# Edits to an antibody Fv against an SCP2 sterol-binding domain-containing protein

The target was the SCP2 sterol-binding domain-containing protein from Robertmurraya, of which the sequence shown may be a single domain.

Target: MLVELQKTVNEWNNRSHLLPFLKKASTVICIKSEDEVFFIHISKGNVELLLEGNHHIDAQLQGKKDHLLSLLRGEFKLRQAMVSNLVTLQASFRTTLYLETMFFLVKPYKLVDNI

Starting antibody Fv, the first reference: VH: EVQLQQSGGELAKPGASVKMSCKSSGYTFMKHIIHWAKQAAGAGLEWIGYINPLNGKAAYNAAFKGKATLAADKSSSTAYMAAAALTSEDSAVYYCARSRQGYLDYWGQGTTLTVSS VL: DVLMTQAPLTLPVSLGDQASISCRSSQALQSKNIKDGLEWYLQKPGQSPALLIYKVSNRYSGVPDRFSGSGSGTDFTLKISRVEAEDLGVYYCFQSAYDSRTFGGGTKLEIK

Structure prediction before any mutation:
Amino acid sequence: MLVELQKTVNEWNNRSHLLPFLKKASTVICIKSEDEVFFIHISKGNVELLLEGNHHIDAQLQGKKDHLLSLLRGEFKLRQAMVSNLVTLQASFRTTLYLETMFFLVKPYKLVDNI
Amino acid sequence: EVQLQQSGGELAKPGASVKMSCKSSGYTFMKHIIHWAKQAAGAGLEWIGYINPLNGKAAYNAAFKGKATLAADKSSSTAYMAAAALTSEDSAVYYCARSRQGYLDYWGQGTTLTVSS
Amino acid sequence: DVLMTQAPLTLPVSLGDQASISCRSSQALQSKNIKDGLEWYLQKPGQSPALLIYKVSNRYSGVPDRFSGSGSGTDFTLKISRVEAEDLGVYYCFQSAYDSRTFGGGTKLEIK
Repeated sequence: MLVELQKTVNEWNNRSHLLPFLKKASTVICIKSEDEVFFIHISKGNVELLLEGNHHIDAQLQGKKDHLLSLLRGEFKLRQAMVSNLVTLQASFRTTLYLETMFFLVKPYKLVDNI
Repeated sequence: EVQLQQSGGELAKPGASVKMSCKSSGYTFMKHIIHWAKQAAGAGLEWIGYINPLNGKAAYNAAFKGKATLAADKSSSTAYMAAAALTSEDSAVYYCARSRQGYLDYWGQGTTLTVSS
Repeated sequence: DVLMTQAPLTLPVSLGDQASISCRSSQALQSKNIKDGLEWYLQKPGQSPALLIYKVSNRYSGVPDRFSGSGSGTDFTLKISRVEAEDLGVYYCFQSAYDSRTFGGGTKLEIK
């Protein structure tokens, strides 16, 4: 899961069109599988992958490792994964919409699904 | 099983430098921060700092800034601590420990450093 | 830096006694780094330190239930309900709530 998380974080940092969207956010996301926990910190236009927890988290995204990997690879949209119970997201409505947008914008070609 | 294997004991002269190693096995090295601690003879534990193997960033106790340098080598799953300008006050056992969510769940066996003329 | 103060420095006990070790921080351990970042370690004679309690009150895997941790804010306690010979050694509290970590000075548990 670490490799795919690092790729996703790198893509968020390297896409210049995301910078205005990132600059306005201060968000900590806990990513949890059955045996692994990671944290993503969005602050001041930067995204950082963290190995250890923050005192405060704004969102917890939880699921089986394979489902989280599929999401990180852009094999389905975050909304689709939540509706299908492949992942669960514990967050405010505003944070949920923010995260749905962040995942969609990083993988637009792979996320286009004619279902 | 998780193991942290530290390098052998060191004998050094005042003013010299030393580099000791902490080789990890039984887990993914990149997933855990490595901490270092000092314990002089008859004394308590003193936190030196940590190295994050994912991004190469280190943090230090202010007392060890300029004394200690922490590094990690991803390809060998090994953390290193170097100490410079050694004095007799640097004589101690040095431990490495693996961090999980802030707590140190596995410790190395320690490396004894003796600084004498 | 957060100062961690342990008491007592030496705790003589008889086997089967209850033991209580205090740890006090100079600042509340409710930072934005690691929530409830207060741990207890035991260093048995001639050994490396070993984790007993993490995040104030959670026993690490394999730690007997005679060990319990409690506390909040600046005041923390480790209790041993019935001391056994294998419990002898030096106990350290450790804060990871702040980026600059700190050990307590240690409490030596010994037999009278």

All structures and binding effects described here were computed, not measured in a laboratory. Residues are numbered sequentially along each chain shown, not by an antibody numbering scheme.

## 1. Heavy-chain L54Q, Q101K and G102N

The first design carried three heavy-chain edits. In CDR-H2, L54Q replaced a leucine packed against target residues L2, L49 and L51. In CDR-H3, Q101K and G102N altered two residues whose backbones each hydrogen-bonded to target E52. The combination was predicted to impair binding by a large margin, and the reference was kept. The model found no reliable placement for the variant, so its new contacts are unknown. Polar glutamine probably suited the leucine-rich patch poorly, but the three edits cannot be separated.

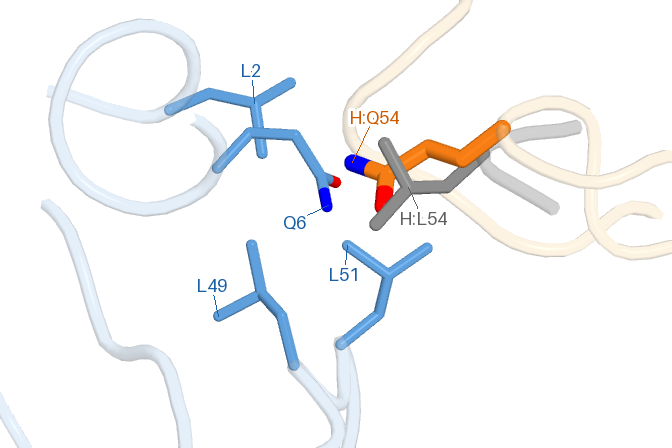
Heavy-chain L54Q (orange; old side chain gray) laid onto the earlier design's pose, with target residues L2, Q6, L49 and L51 in blue. Dashes in these pictures mark polar contacts in a single prediction; only those that persist from model to model count as bonds in the text.

## 2. Light-chain K35P

K35P changed a lysine in CDR-L1 that had no lasting contact with the target in the reference. This single edit was strongly disfavored by the calculation, and the reference stood. No dependable pose was obtained. The old contacts do not explain so large a drop; proline's rigidity may have disturbed the loop.

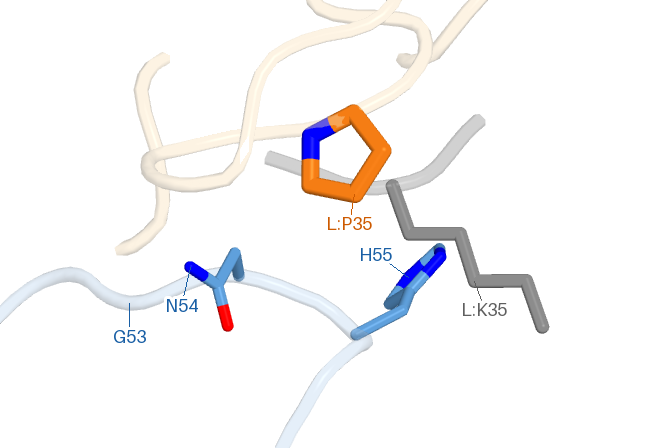
Light-chain K35P near target residues G53, N54 and H55.

## 3. Heavy-chain L54F

L54F returned to the CDR-H2 leucine that packed on target L2, L49 and L51, this time exchanging it for a larger, aromatic side chain. The design came out far behind in the prediction, leaving the reference unchanged. Its position on the target could not be modelled with confidence. Phenylalanine is as greasy as the patch it would face, so its extra bulk is the likelier difficulty.

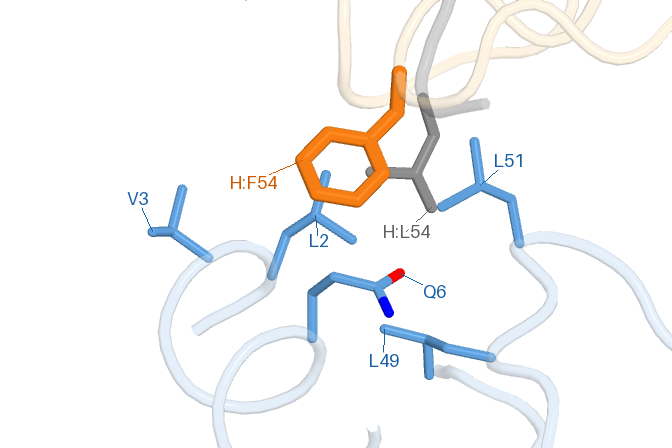
Heavy-chain L54F near target residues L2, V3, Q6, L49 and L51.

## 4. Heavy-chain S99Y and R100K, light-chain S31N

Two edits fell in CDR-H3. S99Y replaced a serine hydrogen-bonded to target E52, and R100K replaced an arginine that only grazed the same glutamate. The third, S31N in CDR-L1, changed a serine without a steady target contact. Together they were computed to be markedly unfavorable, so none was carried forward. The variant had no trustworthy pose. Tyrosine can also form hydrogen bonds, so its size may have mattered more than its polarity, though the edits were not tested apart.

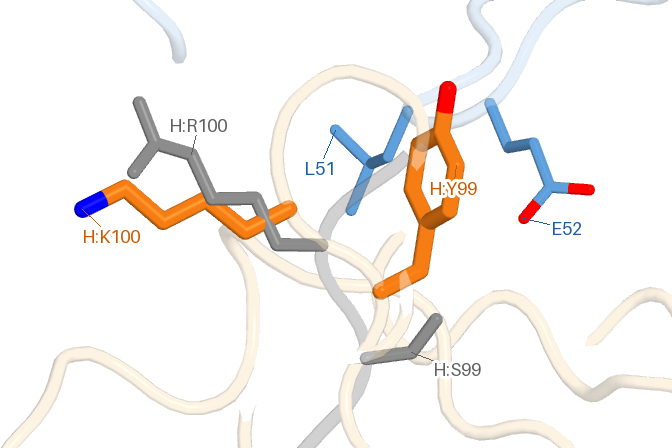
Heavy-chain S99Y and R100K near target residues L51 and E52.

## 5. Light-chain K32R

K32R kept a positive charge in CDR-L1, where the lysine had made only slight contact with target N54 and H55. The calculation put this design about level with the reference, which was retained. The new arginine formed a salt bridge with target D58, and light-chain S31 now packed on H55. Meanwhile heavy-chain K31 lost its packing on target L2 and F38, along with an unhelpful closeness to K65, which is also positively charged. The gains and losses may roughly have cancelled.

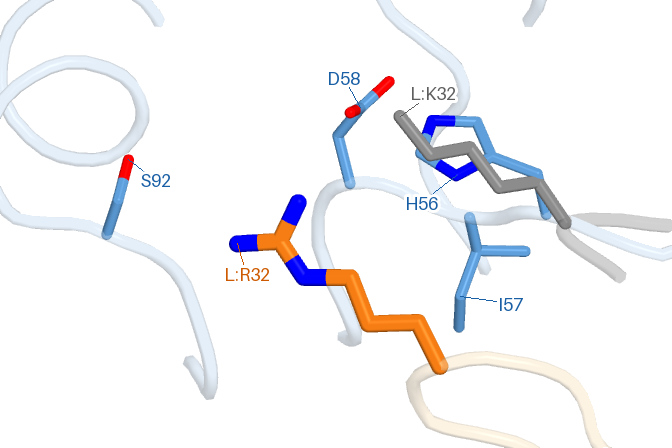
Light-chain K32R, with the old binder laid onto the new pose, near target residues H56, I57, D58 and S92.

## 6. Heavy-chain M30F

M30F placed an aromatic ring in CDR-H1, where methionine had lightly touched target L2 and L51. Binding was predicted to diminish greatly, and the methionine stayed in the reference. No firm placement emerged for the edited antibody. Contacts this slight do not account for the size of the effect, although phenylalanine's bulk may have contributed.

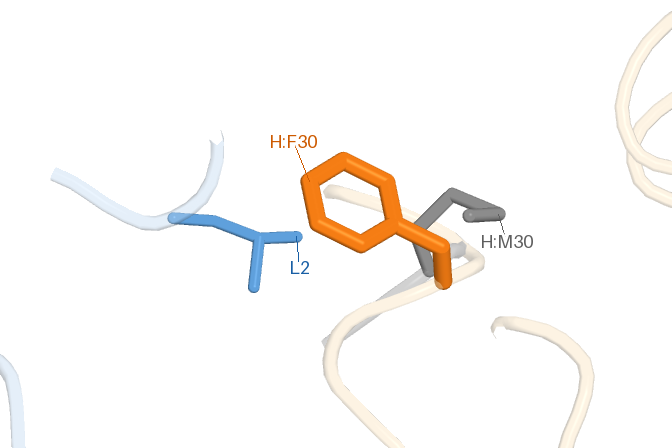
Heavy-chain M30F laid onto the earlier design's pose, near target residue L2.

## 7. Heavy-chain L54P

The third edit at this CDR-H2 position, L54P, exchanged the leucine resting on target L2, L49 and L51 for a compact, rigid proline. It was predicted to impair binding severely, and the reference did not change. Again the complex could not be placed with confidence. Proline is smaller than leucine and would probably fill the greasy patch less well.

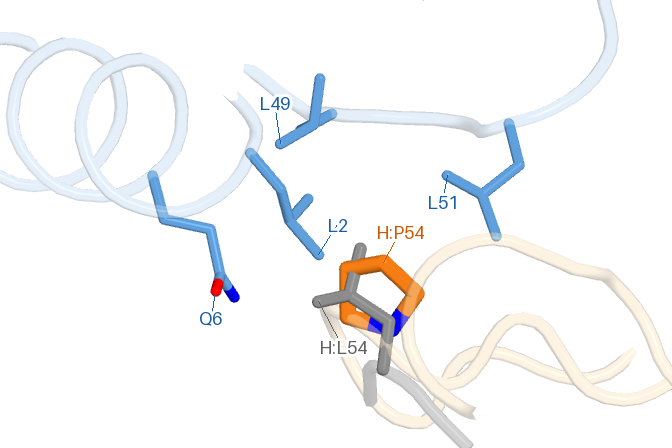
Heavy-chain L54P near target residues L2, Q6, L49 and L51.

## 8. Heavy-chain I33S and S99N, light-chain R101S

All three edited residues had touched target E52. Heavy-chain I33 in CDR-H1 packed against it, heavy-chain S99 in CDR-H3 hydrogen-bonded to it, and light-chain R101 in CDR-L3 formed a salt bridge with it. The edits were I33S, S99N and R101S. This design fell far behind the reference in the prediction and was set aside. There was no reliable pose to show what replaced the old contacts. Serine at light-chain 101 has no charge to pair with E52, a plausible part of the loss, but the share due to each edit is unknown.

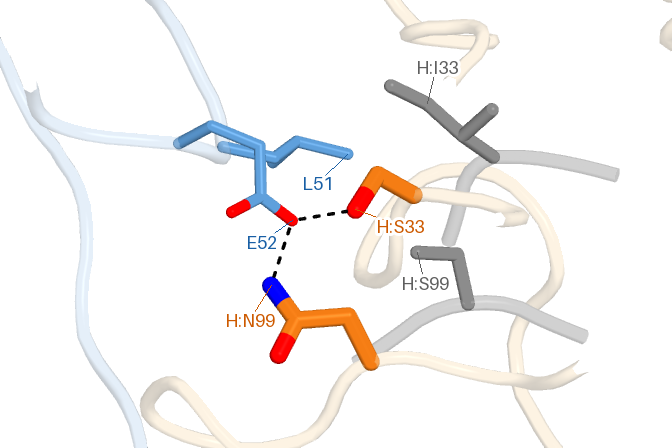
Heavy-chain I33S and S99N near target residues L51 and E52.

## 9. Heavy-chain I33V

I33V tested CDR-H1 position 33 alone, trimming the isoleucine that packed on target E52 to a slightly smaller greasy side chain. The edit was heavily disfavored by the calculation, and isoleucine remained in the reference. The model could not settle the variant on the target. Valine, like isoleucine, offers the glutamate no polar group, but so small a change in size hardly explains so large a drop.

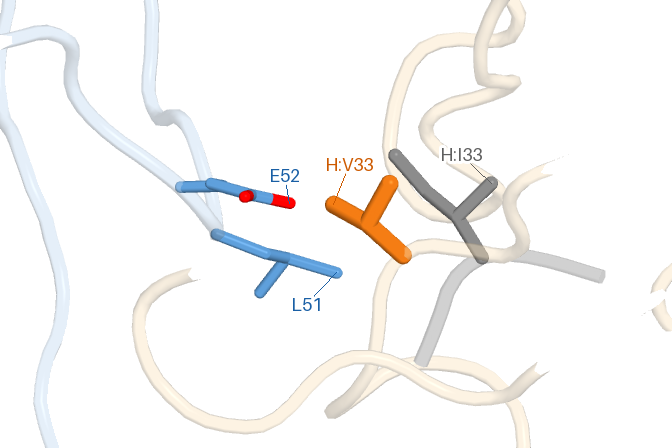
Heavy-chain I33V near target residues L51 and E52.

## 10. Heavy-chain I33H

I33H put a polar, aromatic side chain at the same position, again in place of the isoleucine packed on target E52. This lone edit was predicted to improve binding by a large margin and became the new reference. H33 packed on target L50, L51 and E52, and its side chain hydrogen-bonded to E52 and to the backbone of L51. Elsewhere, heavy-chain H35 gained a hydrogen bond to E52, while N52 gained one to E48 and another to the backbone of L49. Heavy-chain K31 lost its packing on L2 and F38. Histidine probably suited the site because it combines a flat ring with polar groups, which isoleucine lacks.

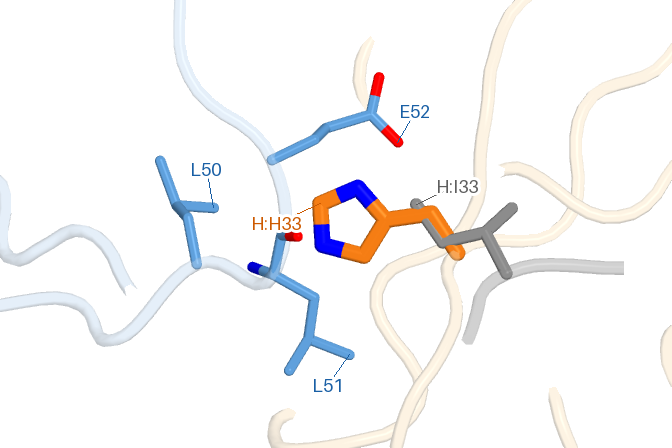
Heavy-chain I33H near target residues L50, L51 and E52.

## 11. Light-chain K32N, N33Y and S100P

The next design changed three light-chain residues in the new reference. In CDR-L1, K32N replaced a lysine with no steady contact, and N33Y replaced an asparagine that just brushed target I57. In CDR-L3, S100P replaced a serine that made no lasting contact. The set was computed to be clearly favorable, and all three edits were carried forward. Y33 now packed on I57, while N32 and P100 had no steady target contact. The broad aromatic ring of Y33 is the most visible candidate for the gain, but no design isolated it.

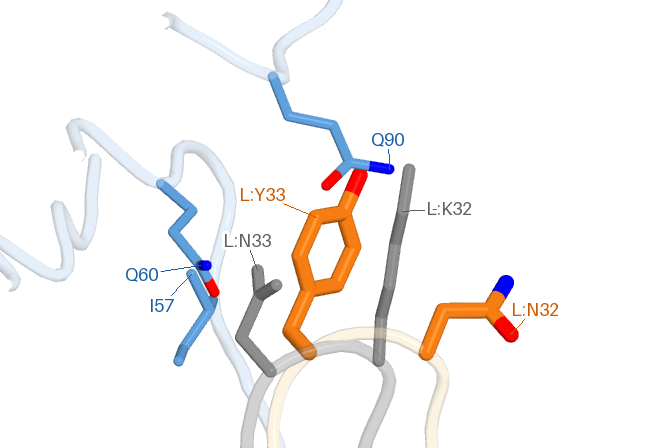
Light-chain N33Y and K32N near target residues I57, Q60 and Q90.

## 12. Heavy-chain M30L and R100K, light-chain I34G

M30L altered the CDR-H1 methionine that grazed target L2 and L51, and R100K a CDR-H3 arginine without a steady contact. In CDR-L1, I34G removed an isoleucine side chain packed on target N54 and H55. The combination came out plainly ahead in the prediction and became the reference. L30 still only grazed L2 and L51, and neither K100 nor G34 held a steady contact. Gains appeared nearby: heavy-chain K31 formed a salt bridge with target E36, and light-chain N32 packed on H56 and joined H55 through a backbone-to-backbone hydrogen bond. Small glycine may have let the light-chain loop settle closer, but the edits were not separated.

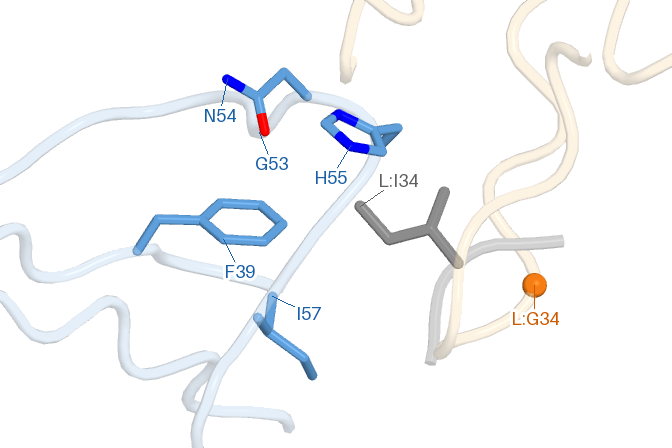
Light-chain I34G near target residues F39, G53, N54, H55 and I57.

## 13. Heavy-chain N55R, light-chain N32G and Y33R

N55R changed a CDR-H2 asparagine that packed on and hydrogen-bonded to target E48. In CDR-L1, N32G removed a side chain that packed on H56 and hydrogen-bonded to H56 and the backbone of I57. Y33R replaced a tyrosine packed across F39, N54, H55, H56 and I57 and hydrogen-bonded to the backbone of N54. Together these edits were predicted to diminish binding drastically, and the reference was kept. No confident arrangement was found. An arginine's charge could in principle suit E48, so the loss of the asparagine and tyrosine side chains from the light chain is a likelier cause, though an unproven one.

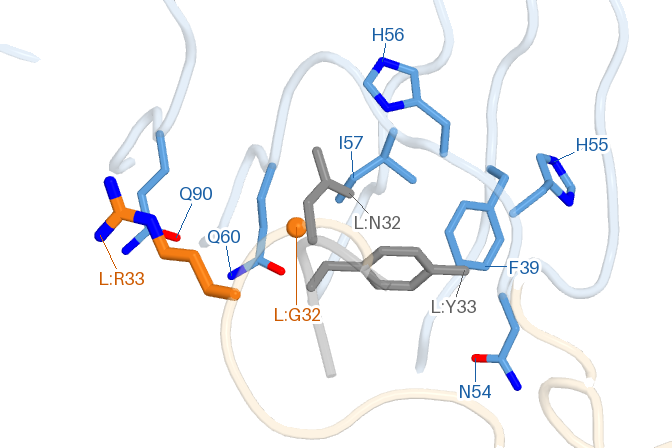
Light-chain Y33R and N32G near target residues F39, N54, H55, H56, I57, Q60 and Q90.

## 14. Heavy-chain H32L, N52W and Q101N

H32L altered a CDR-H1 histidine that barely met target L51. N52W replaced a CDR-H2 asparagine hydrogen-bonded to E48 and to the backbone of L49, and Q101N a CDR-H3 glutamine packed on V37. The trio was computed to be highly unfavorable, and the reference stayed in place. W52 packed on target L2, L49, L50 and L51, but N52's hydrogen bonds were gone, as were Q101's contact with V37 and the K31 salt bridge with E36. Heavy-chain P53 and L54 also lost packing on L51 and L49, respectively. Added greasy contact apparently did not repay the lost polar contacts.

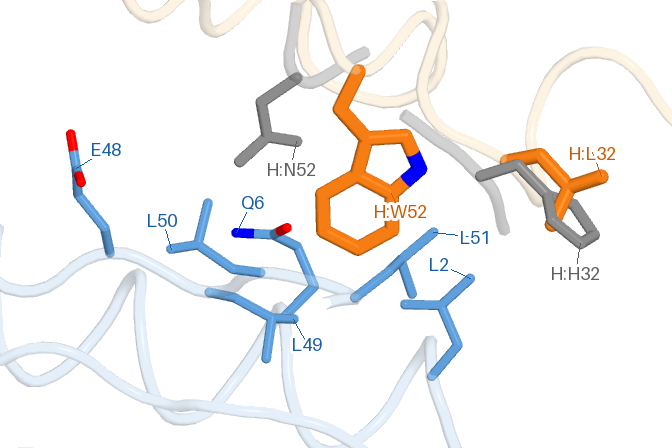
Heavy-chain N52W and H32L near target residues L2, Q6, E48, L49, L50 and L51.

## The best design

The best design overall was the reference established by heavy-chain M30L and R100K with light-chain I34G. It also carried heavy-chain I33H and light-chain K32N, N33Y and S100P, and was predicted to bind far better than the starting antibody.

Final antibody Fv: VH: EVQLQQSGGELAKPGASVKMSCKSSGYTFLKHHIHWAKQAAGAGLEWIGYINPLNGKAAYNAAFKGKATLAADKSSSTAYMAAAALTSEDSAVYYCARSKQGYLDYWGQGTTLTVSS VL: DVLMTQAPLTLPVSLGDQASISCRSSQALQSNYGKDGLEWYLQKPGQSPALLIYKVSNRYSGVPDRFSGSGSGTDFTLKISRVEAEDLGVYYCFQSAYDPRTFGGGTKLEIK

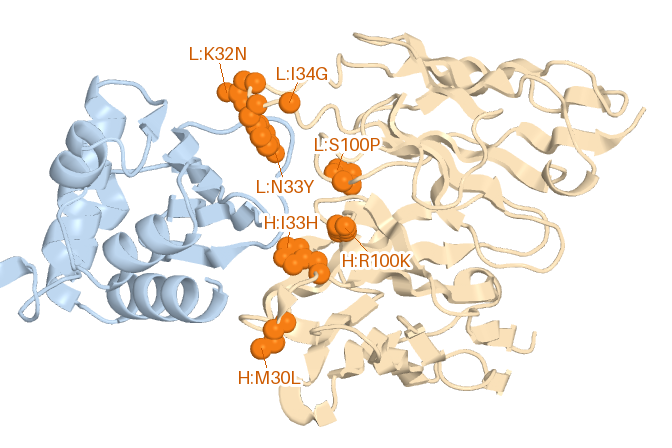
The whole final complex, with the target in pale blue, the binder in pale orange and the side chains that differ from the start as orange spheres.

## What this target wants from a binder

The predictions favored polar and positively charged partners around target E52. Histidine at heavy-chain 33 had the clearest support, since it was favored as a single edit while valine was strongly disfavored. Serine there also appeared in a poor design, but alongside other edits. Heavy-chain S99 and light-chain R101 contacted E52 as well and are best kept, although their replacements were tested only in combinations.

Beside this acidic site, target L2, L49 and L51 favored leucine at heavy-chain 54. Phenylalanine and proline were each strongly disfavored alone, and glutamine was disfavored within a group. Asparagines at heavy-chain 52 and 55 met E48 through hydrogen bonds; the predictions favor keeping them, with the doubt that comes from grouped edits. Phenylalanine at heavy-chain 30 is best avoided, whereas leucine was accepted within a favorable set.

Along target N54 to I57, the predictions favored a light-chain loop with asparagine at 32, a broad aromatic tyrosine at 33 and small glycine at 34, though none of these was isolated. Proline at light-chain 35 was strongly disfavored by itself. In general, the calculations favored matching the polar groups and charges of this surface over simply adding bulk or greasy contact.